The surface that this antibody Fv covered on its target, the putative gland protein G7E05 from Heterodera, combined a helical stretch with neighbouring strands and loops. It was rich in aromatic and aliphatic side chains, with a few polar and charged ones among them.

Target sequence: MYKFLFFPHFCILIKAISGLHCWNSNMILLSEMPEKGSVTVHQCPSGHQCVTANCWLGVGNYIVQKCVPDQPGARNYCKDFNNICQMGFFGMPIHCSSCKGDLCNEARN

Starting Fv: VH: EVQLVQSGAEVKKPGASVKVSCEASGYTFADYFINWVRQATGQGPEWMGWMDFYLELEGYAQKFQGRVTLTGDTSISTAYMELSSLRSEDTAVYYCARTDYEDDKIILHLLGLWGRGTLVTVSS VL: DIVMTQSPSILSASVGDRVTITCRASQTNIKTLAWYQQKPAEAPKLLIYKASTLQSGVPSRFSGSGSGTEFTLTISSLQPDDFGIYYCQQFYGPTYNFGQGTKVEIK

A model of the two together, with the target as the first chain:
């Protein structure tokens, strides 16, 4: 997983490259799935998990992949996201889930 | 008293960036989305984007994708809009506007509370 | 993008007149529509949302109607305070689009 070389400030760099990594996408309105080039990798702060969410808006999807703070039960983030999707965007929730494995938050249908 | 207080007018040169602030008071900041809307003289309003500070969601108008960045600091109840690579056609009044509630539900389609606007002038 | 087209661009009217402003959408998939009034050097003020629901504090002489691609704002008896520019605004989640405006001025 890690491709970094060690530097004179070894402890700082090792700490910076260890930890949870999540896919990171910033909303795609014109595509059902994010294009490969529009998705990056984000190292999460301590106490975070990965999320993948998808809201169908009628002509495209609103897709979210990101680090989010740990919540008691990932349902809190997804419950609120699905409510915003239905009530705020007048859309249809397709999927929302959280996970704690590296890059576990692939976009879903 | 529920209000949005915006930062003062800015004069910028082409190629620069501007960051406009919008300080909320009288309500729980993170419970609402903040929208940014600009208006050039003699033209209709033009929506730029919105941000949610609870789930950290954001949406941008296609025209501004890549040039506008929306951020906020919940500890001081303040939203920010930064527009980069300024051009003369970016001269406009920039408003922040809050979504509203109806019966304890967030109504994203309703912009009921507006700041007074921030004039940004881009000139050589 | 959805284009919102207002007509007329300029409406000259007298106090007491019934005025009607039309807003037409380029697509049929609009989820909701709002109307705003703007006075010189002021931010837009919300009048109507969900096409026909009157915002709190807005006089009852204002009304909205329409669905699909065509919406109207009606002022039943124009008052001196009603002169200004009116904008329609659609919401097609998560985006907003405004019309170009209709200026209501003294005849």
């Amino acid at each position: 997983m890690y491709k970094f070389l060690f530097f004179p400030h070894f402890c700082i760099l090792i700490k910076a490259i260890s930890g949870l990594h999540c896919w990171n996408s910033n909303m795609i309105l014109l595509s059902e799935m994010p294009e490969k080039g529009s998705v990056t990798v984000h190292q999460c702060p301590s106490g975070h998990q990965c999320v993948t969410a998808n809201c169908w808006l009628g002509v495209g999807n609103y897709i979210v992949q990101k680090c989010v703070p740990d919540q008691p039960g990932a349902r809190n983030y997804c419950k609120d996201f699905n409510n915003i999707c239905q009530m705020g965007f007048f859309g249809m929730p397709i999927h929302c889930s959280s996970c704690k494995g590296d890059l576990c938050n692939e976009a879903r249908n | 008293e529920v209000q949005l207080v915006q930062s003062g007018a800015e004069v910028k040169k082409p190629g620069a960036s501007v960051k406009v602030s919008c300080e909320a008071s009288g309500y729980t900041f993170a419970d609402y989305f903040i929208n940014w809307v600009r208006q050039a003289t003699g033209q209709g309003p033009e929506w730029m984007g919105w941000m949610d500070f609870y789930l950290e969601l954001e949406g941008y108008a296609q025209k501004f994708q890549g040039r506008v960045t929306l951020t906020g600091d919940t500890s001081i109840s303040t939203a920010y809009m930064e527009l980069s690579s300024l051009r003369s056609e970016d001269t406009a009044v920039y408003y922040c506007a809050r979504t509203d509630y109806e019966d304890d539900k967030i109504i994203l389609h309703l912009l009921g509370l507006w700041g007074r606007g921030t004039l940004v002038t881009v000139s050589s | 993008d959805i284009v919102m087209t207002q007509s007329p661009s300029i409406l000259s009217a007298s106090v007491g007149d019934r005025v009607t402003i039309t807003c037409r959408a380029s697509q049929t998939n609009i989820k909701t529509l709002a109307w705003y009034q703007q006075k010189p050097a002021e931010a837009p003020k919300l009048l109507i949302y969900k096409a026909s629901t009157l915002q709190s504090g807005v006089p009852s002489r204002f009304s909205g109607s329409g669905s699909g691609t065509e919406f109207t704002l009606t002022i039943s008896s124009l008052q001196p305070d009603d002169f200004g520019i009116y904008y329609c605004q659609q919401f097609y989640g998560p985006t907003y689009n405004f019309g170009q405006g209709t200026k209501v001025e003294i005849k």

All structures and outcomes here were computed, and none was measured in an assay. Numbering runs sequentially along each chain rather than following an antibody scheme. Binder residues are marked heavy or light, and all others belong to the target. Each mutant was made from, and compared with, the best design so far, called the incumbent.

## Mutant 1: heavy 55

The mutation was L to P at heavy position 55, in CDR-H2. The leucine lay against target Y77, D80, F81 and I84, and its backbone hydrogen-bonded to Y77. Predicted binding was greatly reduced, and no reliable pose emerged. Proline lacks an amide hydrogen and restricts the backbone, so it may have disturbed both bonding and packing.

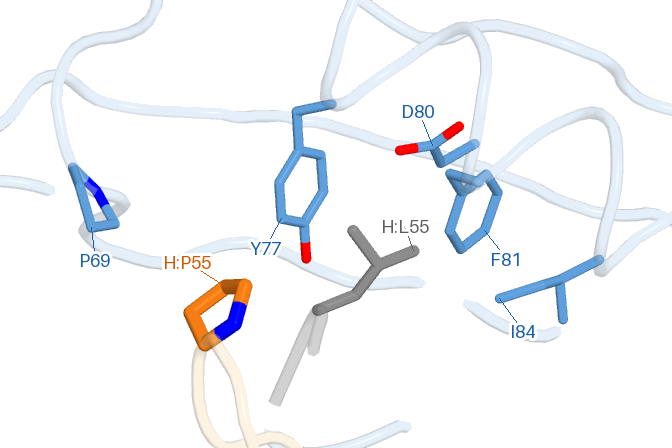
Heavy L55P overlaid on the earlier pose near target Y77, D80, F81 and I84, with the old side chain gray, the new orange and target residues blue. In every panel, a dashed line is a polar contact in that particular model; the text follows the consensus of the predictions, so the two can differ.

## Mutant 2: heavy 55 and 57

L to I at heavy position 55 came with L to Y at heavy position 57, whose leucine touched target V64 and F81. The mutant ranked far lower and could not be placed with confidence. Either isoleucine's branching or tyrosine's bulk could have spoiled the fit.

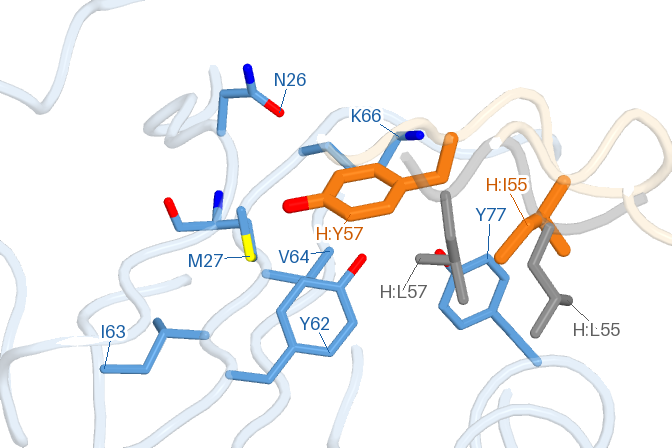
Heavy L55I and L57Y overlaid on the earlier pose near target Y62, V64 and Y77.

## Mutant 3: heavy 50

W to I at heavy position 50 replaced a CDR-H2 ring that rested on target Y62 and F89. This was predicted to be harmful, and the pose became uncertain. Isoleucine was probably too small to span both aromatics.

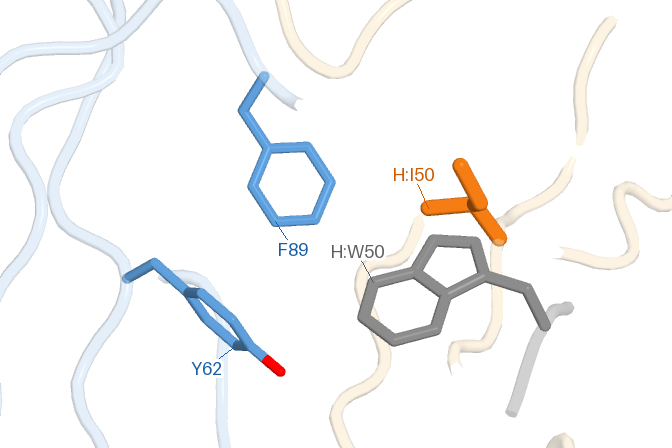
Heavy W50I beside target Y62 and F89.

## Mutant 4: light 91

In CDR-L3, F to N at light position 91 changed a residue packed against target F89 and F90. The modelled interaction got weaker, with no dependable pose. A small polar amide presumably made a poor partner for two phenyl rings.

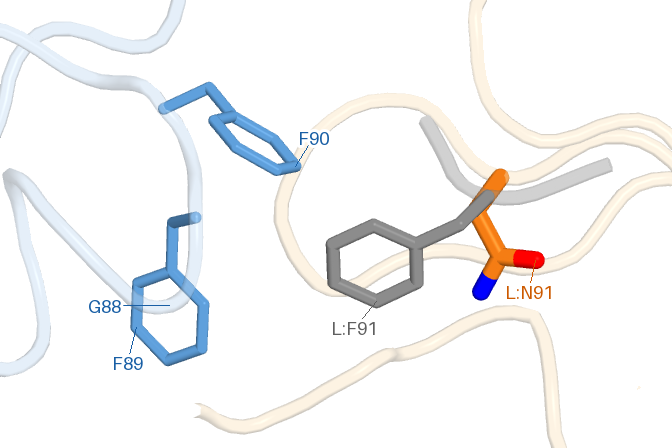
Light F91N with target G88, F89 and F90.

## Mutant 5: heavy 108 and light 92

This mutant paired L to A at heavy position 108, in CDR-H3, with Y to L at light position 92. The old leucine touched target G88 and F89, and the tyrosine touched V59. Predicted binding was essentially unchanged, and the incumbent stayed. Heavy A108 made no lasting contact, while light L92 still met V59, suggesting that neither original side chain was essential.

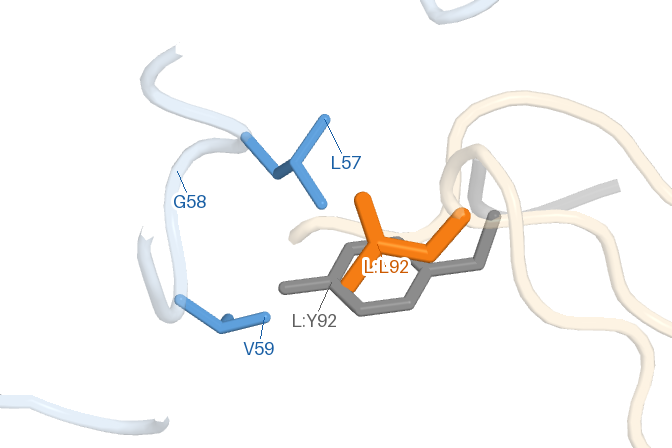
Light Y92L near target L57, G58 and V59.

## Mutant 6: heavy 55 and 59

L to D at heavy position 55, facing the target helix, accompanied G to Y at heavy position 59, which had no stable contact. By the model, binding became much less likely, and no trustworthy pose was found. A carboxylate beside target D80 was plausibly unfavorable, though the tyrosine may also have contributed.

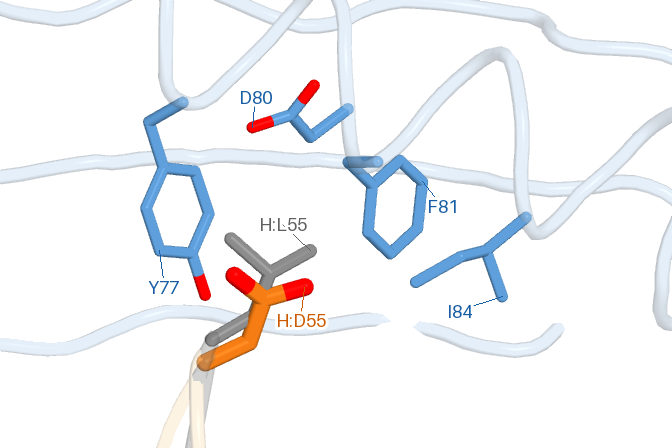
Heavy L55D overlaid on the earlier pose near target Y77, D80, F81 and I84.

## Mutant 7: heavy 56

E to G at heavy position 56 replaced a glutamate that held target K66 through a salt bridge and a backbone hydrogen bond. The mutant ranked higher and became the incumbent. The glycine backbone bonded to target N26 instead. Its flexibility may have let the loop settle in a way that outweighed the lost charge pair.

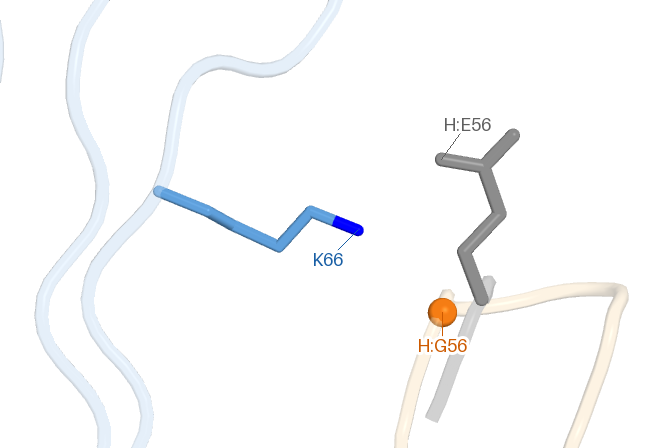
Heavy E56G beside target K66.

## Mutant 8: heavy 55

Next came L to T at heavy position 55, where the leucine retained its helix contacts and now also made a backbone hydrogen bond to target K66. The modelled interaction got much weaker, leaving no credible pose. The shorter, more polar threonine probably could not reproduce that packing.

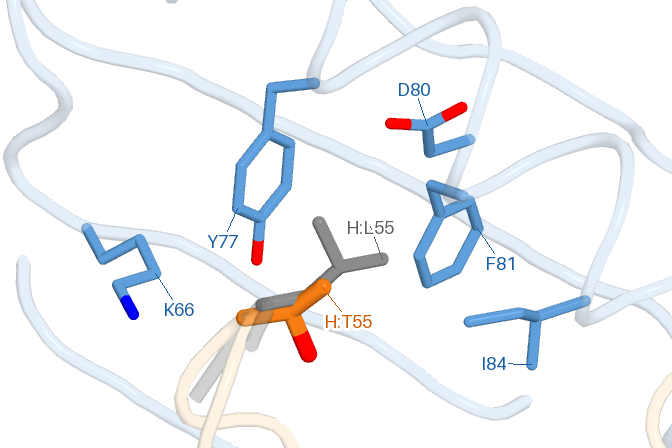
Heavy L55T overlaid on the earlier pose near target K66, Y77 and F81.

## Mutant 9: light 93

G to A at light position 93 added a methyl group where CDR-L3 only grazed target L57 and F89. Predicted binding improved, and the mutation was carried forward. The alanine packed against both residues, perhaps filling a small hydrophobic gap. The pose also shifted, bringing light T32 onto target F90 and taking heavy W50 off Y62.

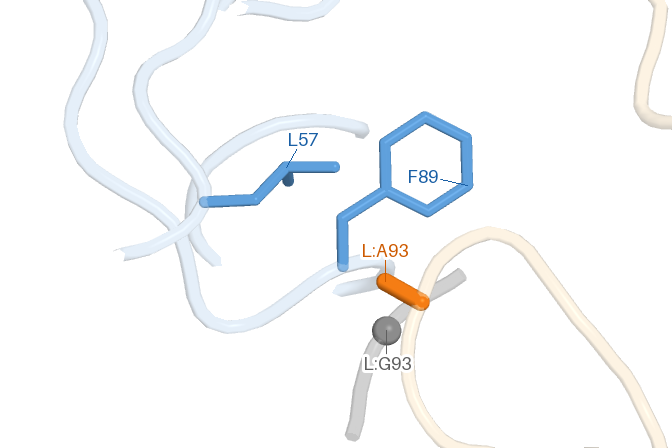
Light G93A with target L57 and F89.

## Mutant 10: heavy 55

L to Y at heavy position 55 put a ring where leucine met target Y77, D80, F81 and I84. It was predicted to be very harmful, and the binder's placement was unresolved. The site seemed unable to accommodate a longer, rigid side chain.

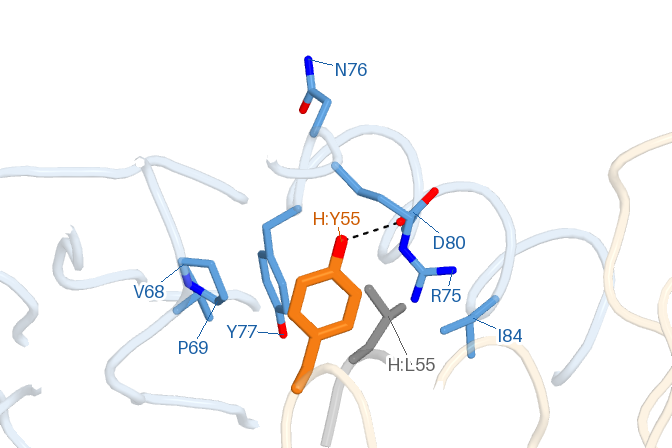
Heavy L55Y near target N76, Y77, D80 and I84.

## Mutant 11: heavy 59 and light 91

G to A at heavy position 59, which brushed target M27, was combined with F to Y at light position 91, which rested on F89. The pair ranked far lower. Neither new residue held a contact, although heavy F33 gained one with target I84. The added hydroxyl or methyl may have crowded its surroundings, but their effects could not be separated.

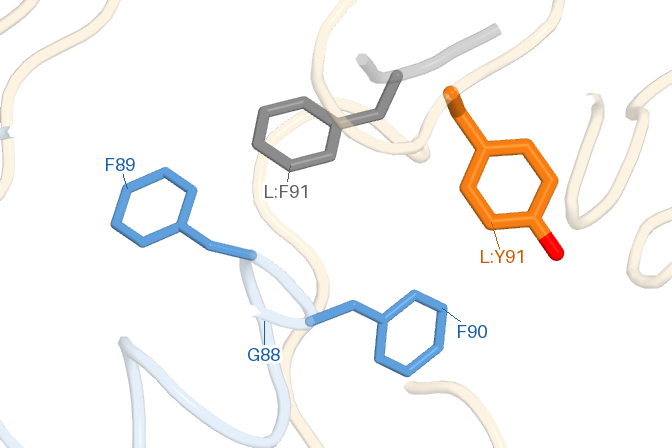
Light F91Y beside target G88, F89 and F90.

## Mutant 12: heavy 54

Y to F at heavy position 54 removed the hydroxyl from a tyrosine that hydrogen-bonded to target D80 and leaned against it. Predicted binding was reduced. Phenylalanine scarcely reached D80, suggesting that the hydrogen bond had helped seat the ring. Elsewhere, heavy W50 regained target Y62, and light A93 lost target L57.

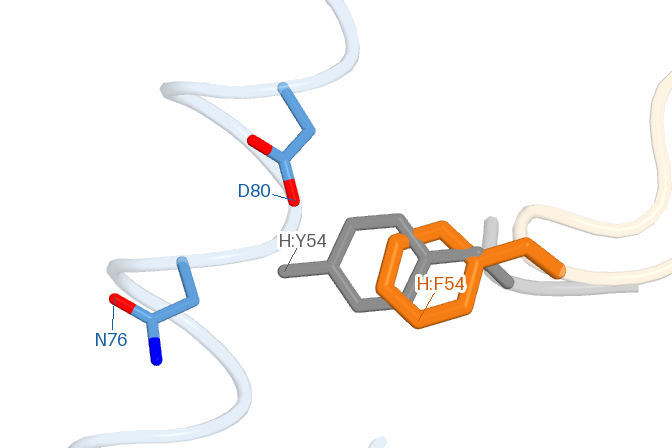
Heavy Y54F with target N76 and D80.

## Mutant 13: heavy 55 and light 94

L to R at heavy position 55, against the helix, came with P to D at light position 94, which touched target L57. The model made binding far less likely and gave no convincing pose. Both mutations put charge into largely nonpolar contacts, so either could have been responsible.

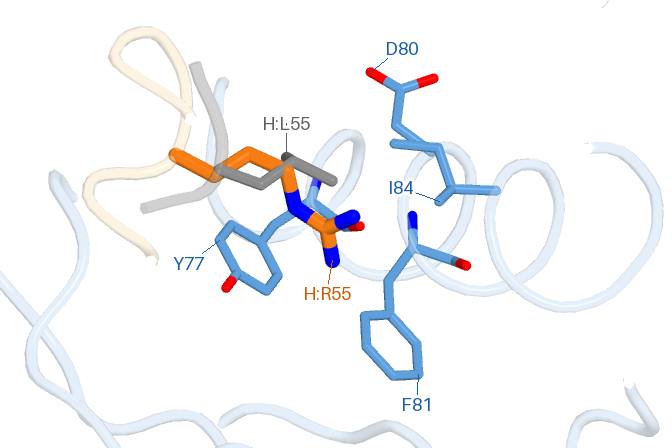
Heavy L55R overlaid on the earlier pose near target Y77, D80, F81 and I84.

## Mutant 14: heavy 54 and light 94

Y to K at heavy position 54 and P to A at light position 94 altered the partners of target D80 and L57, respectively. The mutant ranked higher and took over as incumbent. In a shifted pose, the lysine had no settled contact, while the alanine packed on target L57 and F89 in place of light A93. Heavy F33, W50 and E58 gained contacts with target I84, Y62 and N26, respectively, and heavy H109 lost a hydrogen bond to G88. The benefit may have come from this reseating, which could not be assigned to either mutation.

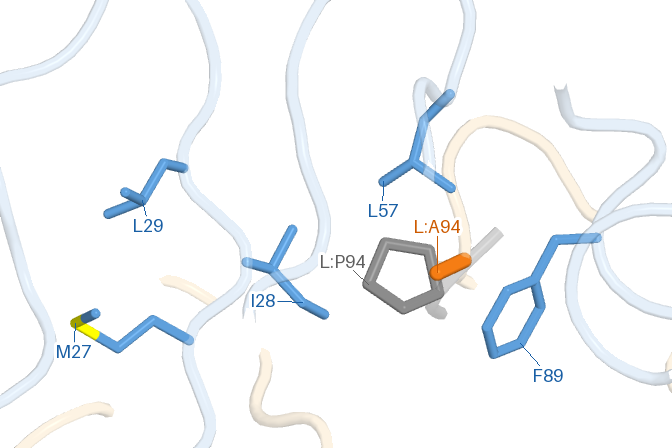
Light P94A near target I28, L57 and F89.

## Mutant 15: light 29

In CDR-L1, N to E at light position 29 changed a residue that only skimmed target F90. It was predicted to be harmless but offered no clear gain, and was not kept. The glutamate made no persistent contact, consistent with a peripheral position, while heavy K105 picked up target M87.

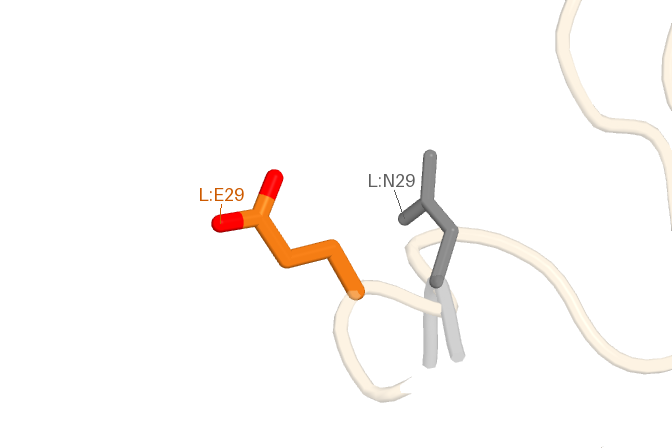
Light N29E, with the old binder overlaid on the new pose and no target residue near enough to draw.

## Mutant 16: heavy 55

L to A at heavy position 55 trimmed the side chain lying on target Y77, D80, F81 and I84. Predicted binding fell sharply. Alanine kept only D80, and neighbouring contacts rearranged: heavy G56 lost target N26, heavy L57 traded Y62 and V64 for Y77, and heavy E58 gained bonds to N26 and K66. The leucine had apparently helped position the whole loop.

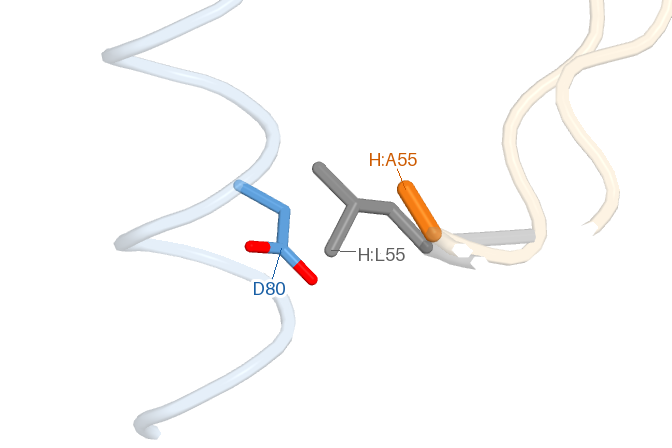
Heavy L55A beside target D80, with the old binder overlaid on the new pose.

## Mutant 17: heavy 52 and 105

D to Y at heavy position 52, which had no regular contact, joined K to N at heavy position 105, which lightly touched target M87. The modelled interaction got stronger, and both mutations were kept. The tyrosine took over target I84 from heavy L55, the asparagine packed against M87, and heavy K54 formed a salt bridge with D80. Broader coverage of the helix probably helped, though neither mutation was tested alone.

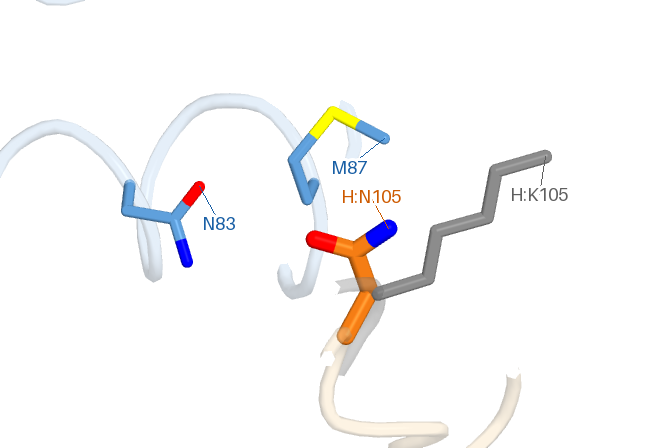
Heavy K105N with target N83 and M87.

## Mutant 18: heavy 33

F to P at heavy position 33 replaced a CDR-H1 ring lying against target I84 and F89. The mutant ranked lower. Proline held neither contact, and although heavy L57 gained target I84, heavy L55 lost F81 and light A94 lost target L57. Removing the ring likely loosened the surrounding packing.

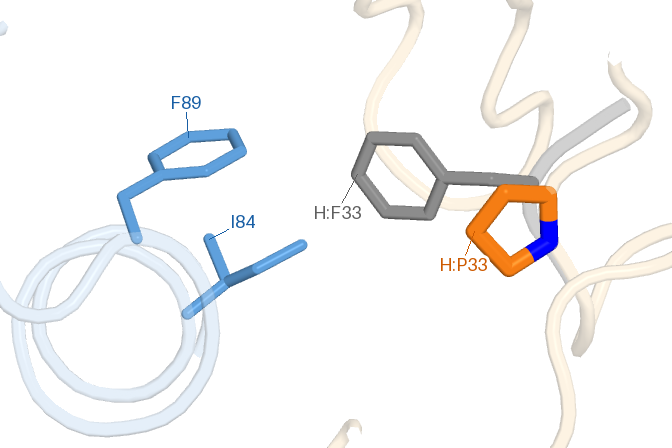
Heavy F33P beside target I84 and F89.

## The resulting design

Mutant 17 was the best overall, ranking far above the start with a confidently predicted interface. It carried heavy D52Y, Y54K, E56G and K105N, plus light G93A and P94A.

Final Fv: VH: EVQLVQSGAEVKKPGASVKVSCEASGYTFADYFINWVRQATGQGPEWMGWMYFKLGLEGYAQKFQGRVTLTGDTSISTAYMELSSLRSEDTAVYYCARTDYEDDNIILHLLGLWGRGTLVTVSS VL: DIVMTQSPSILSASVGDRVTITCRASQTNIKTLAWYQQKPAEAPKLLIYKASTLQSGVPSRFSGSGSGTEFTLTISSLQPDDFGIYYCQQFYAATYNFGQGTKVEIK

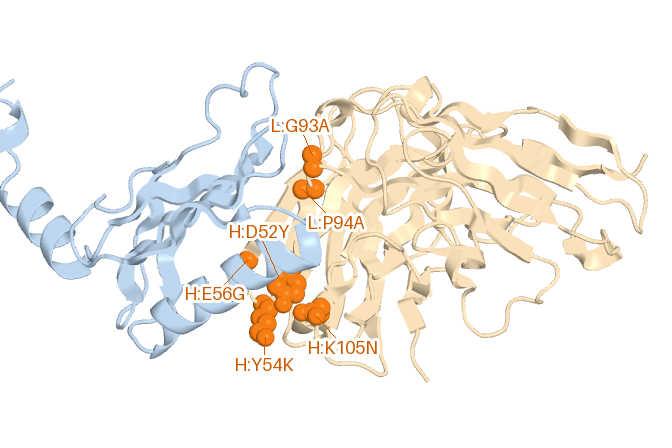
The final complex, with the target pale blue, the binder pale orange and side chains that differ from the start as orange spheres.

The predictions favored leucine at heavy 55, against target Y77, D80 and F81. Every mutant that replaced it, alone or in a pair, ranked far lower. They also favored aromatic rings around target F89, supplied by heavy F33, heavy W50 and light F91.

Small residues suited the nearby loop positions: glycine at heavy 56 and alanine at light 93. Alanine at light 94, lysine at heavy 54 near target D80, tyrosine at heavy 52 on I84 and asparagine at heavy 105 on M87 were supported only as members of pairs.

By the model, the changes to avoid were replacing heavy L55, removing the rings around target F89, and swapping tyrosine for phenylalanine opposite D80. Overall, the predictions favored closely fitted hydrophobic packing supported by backbone hydrogen bonds from CDR-H2.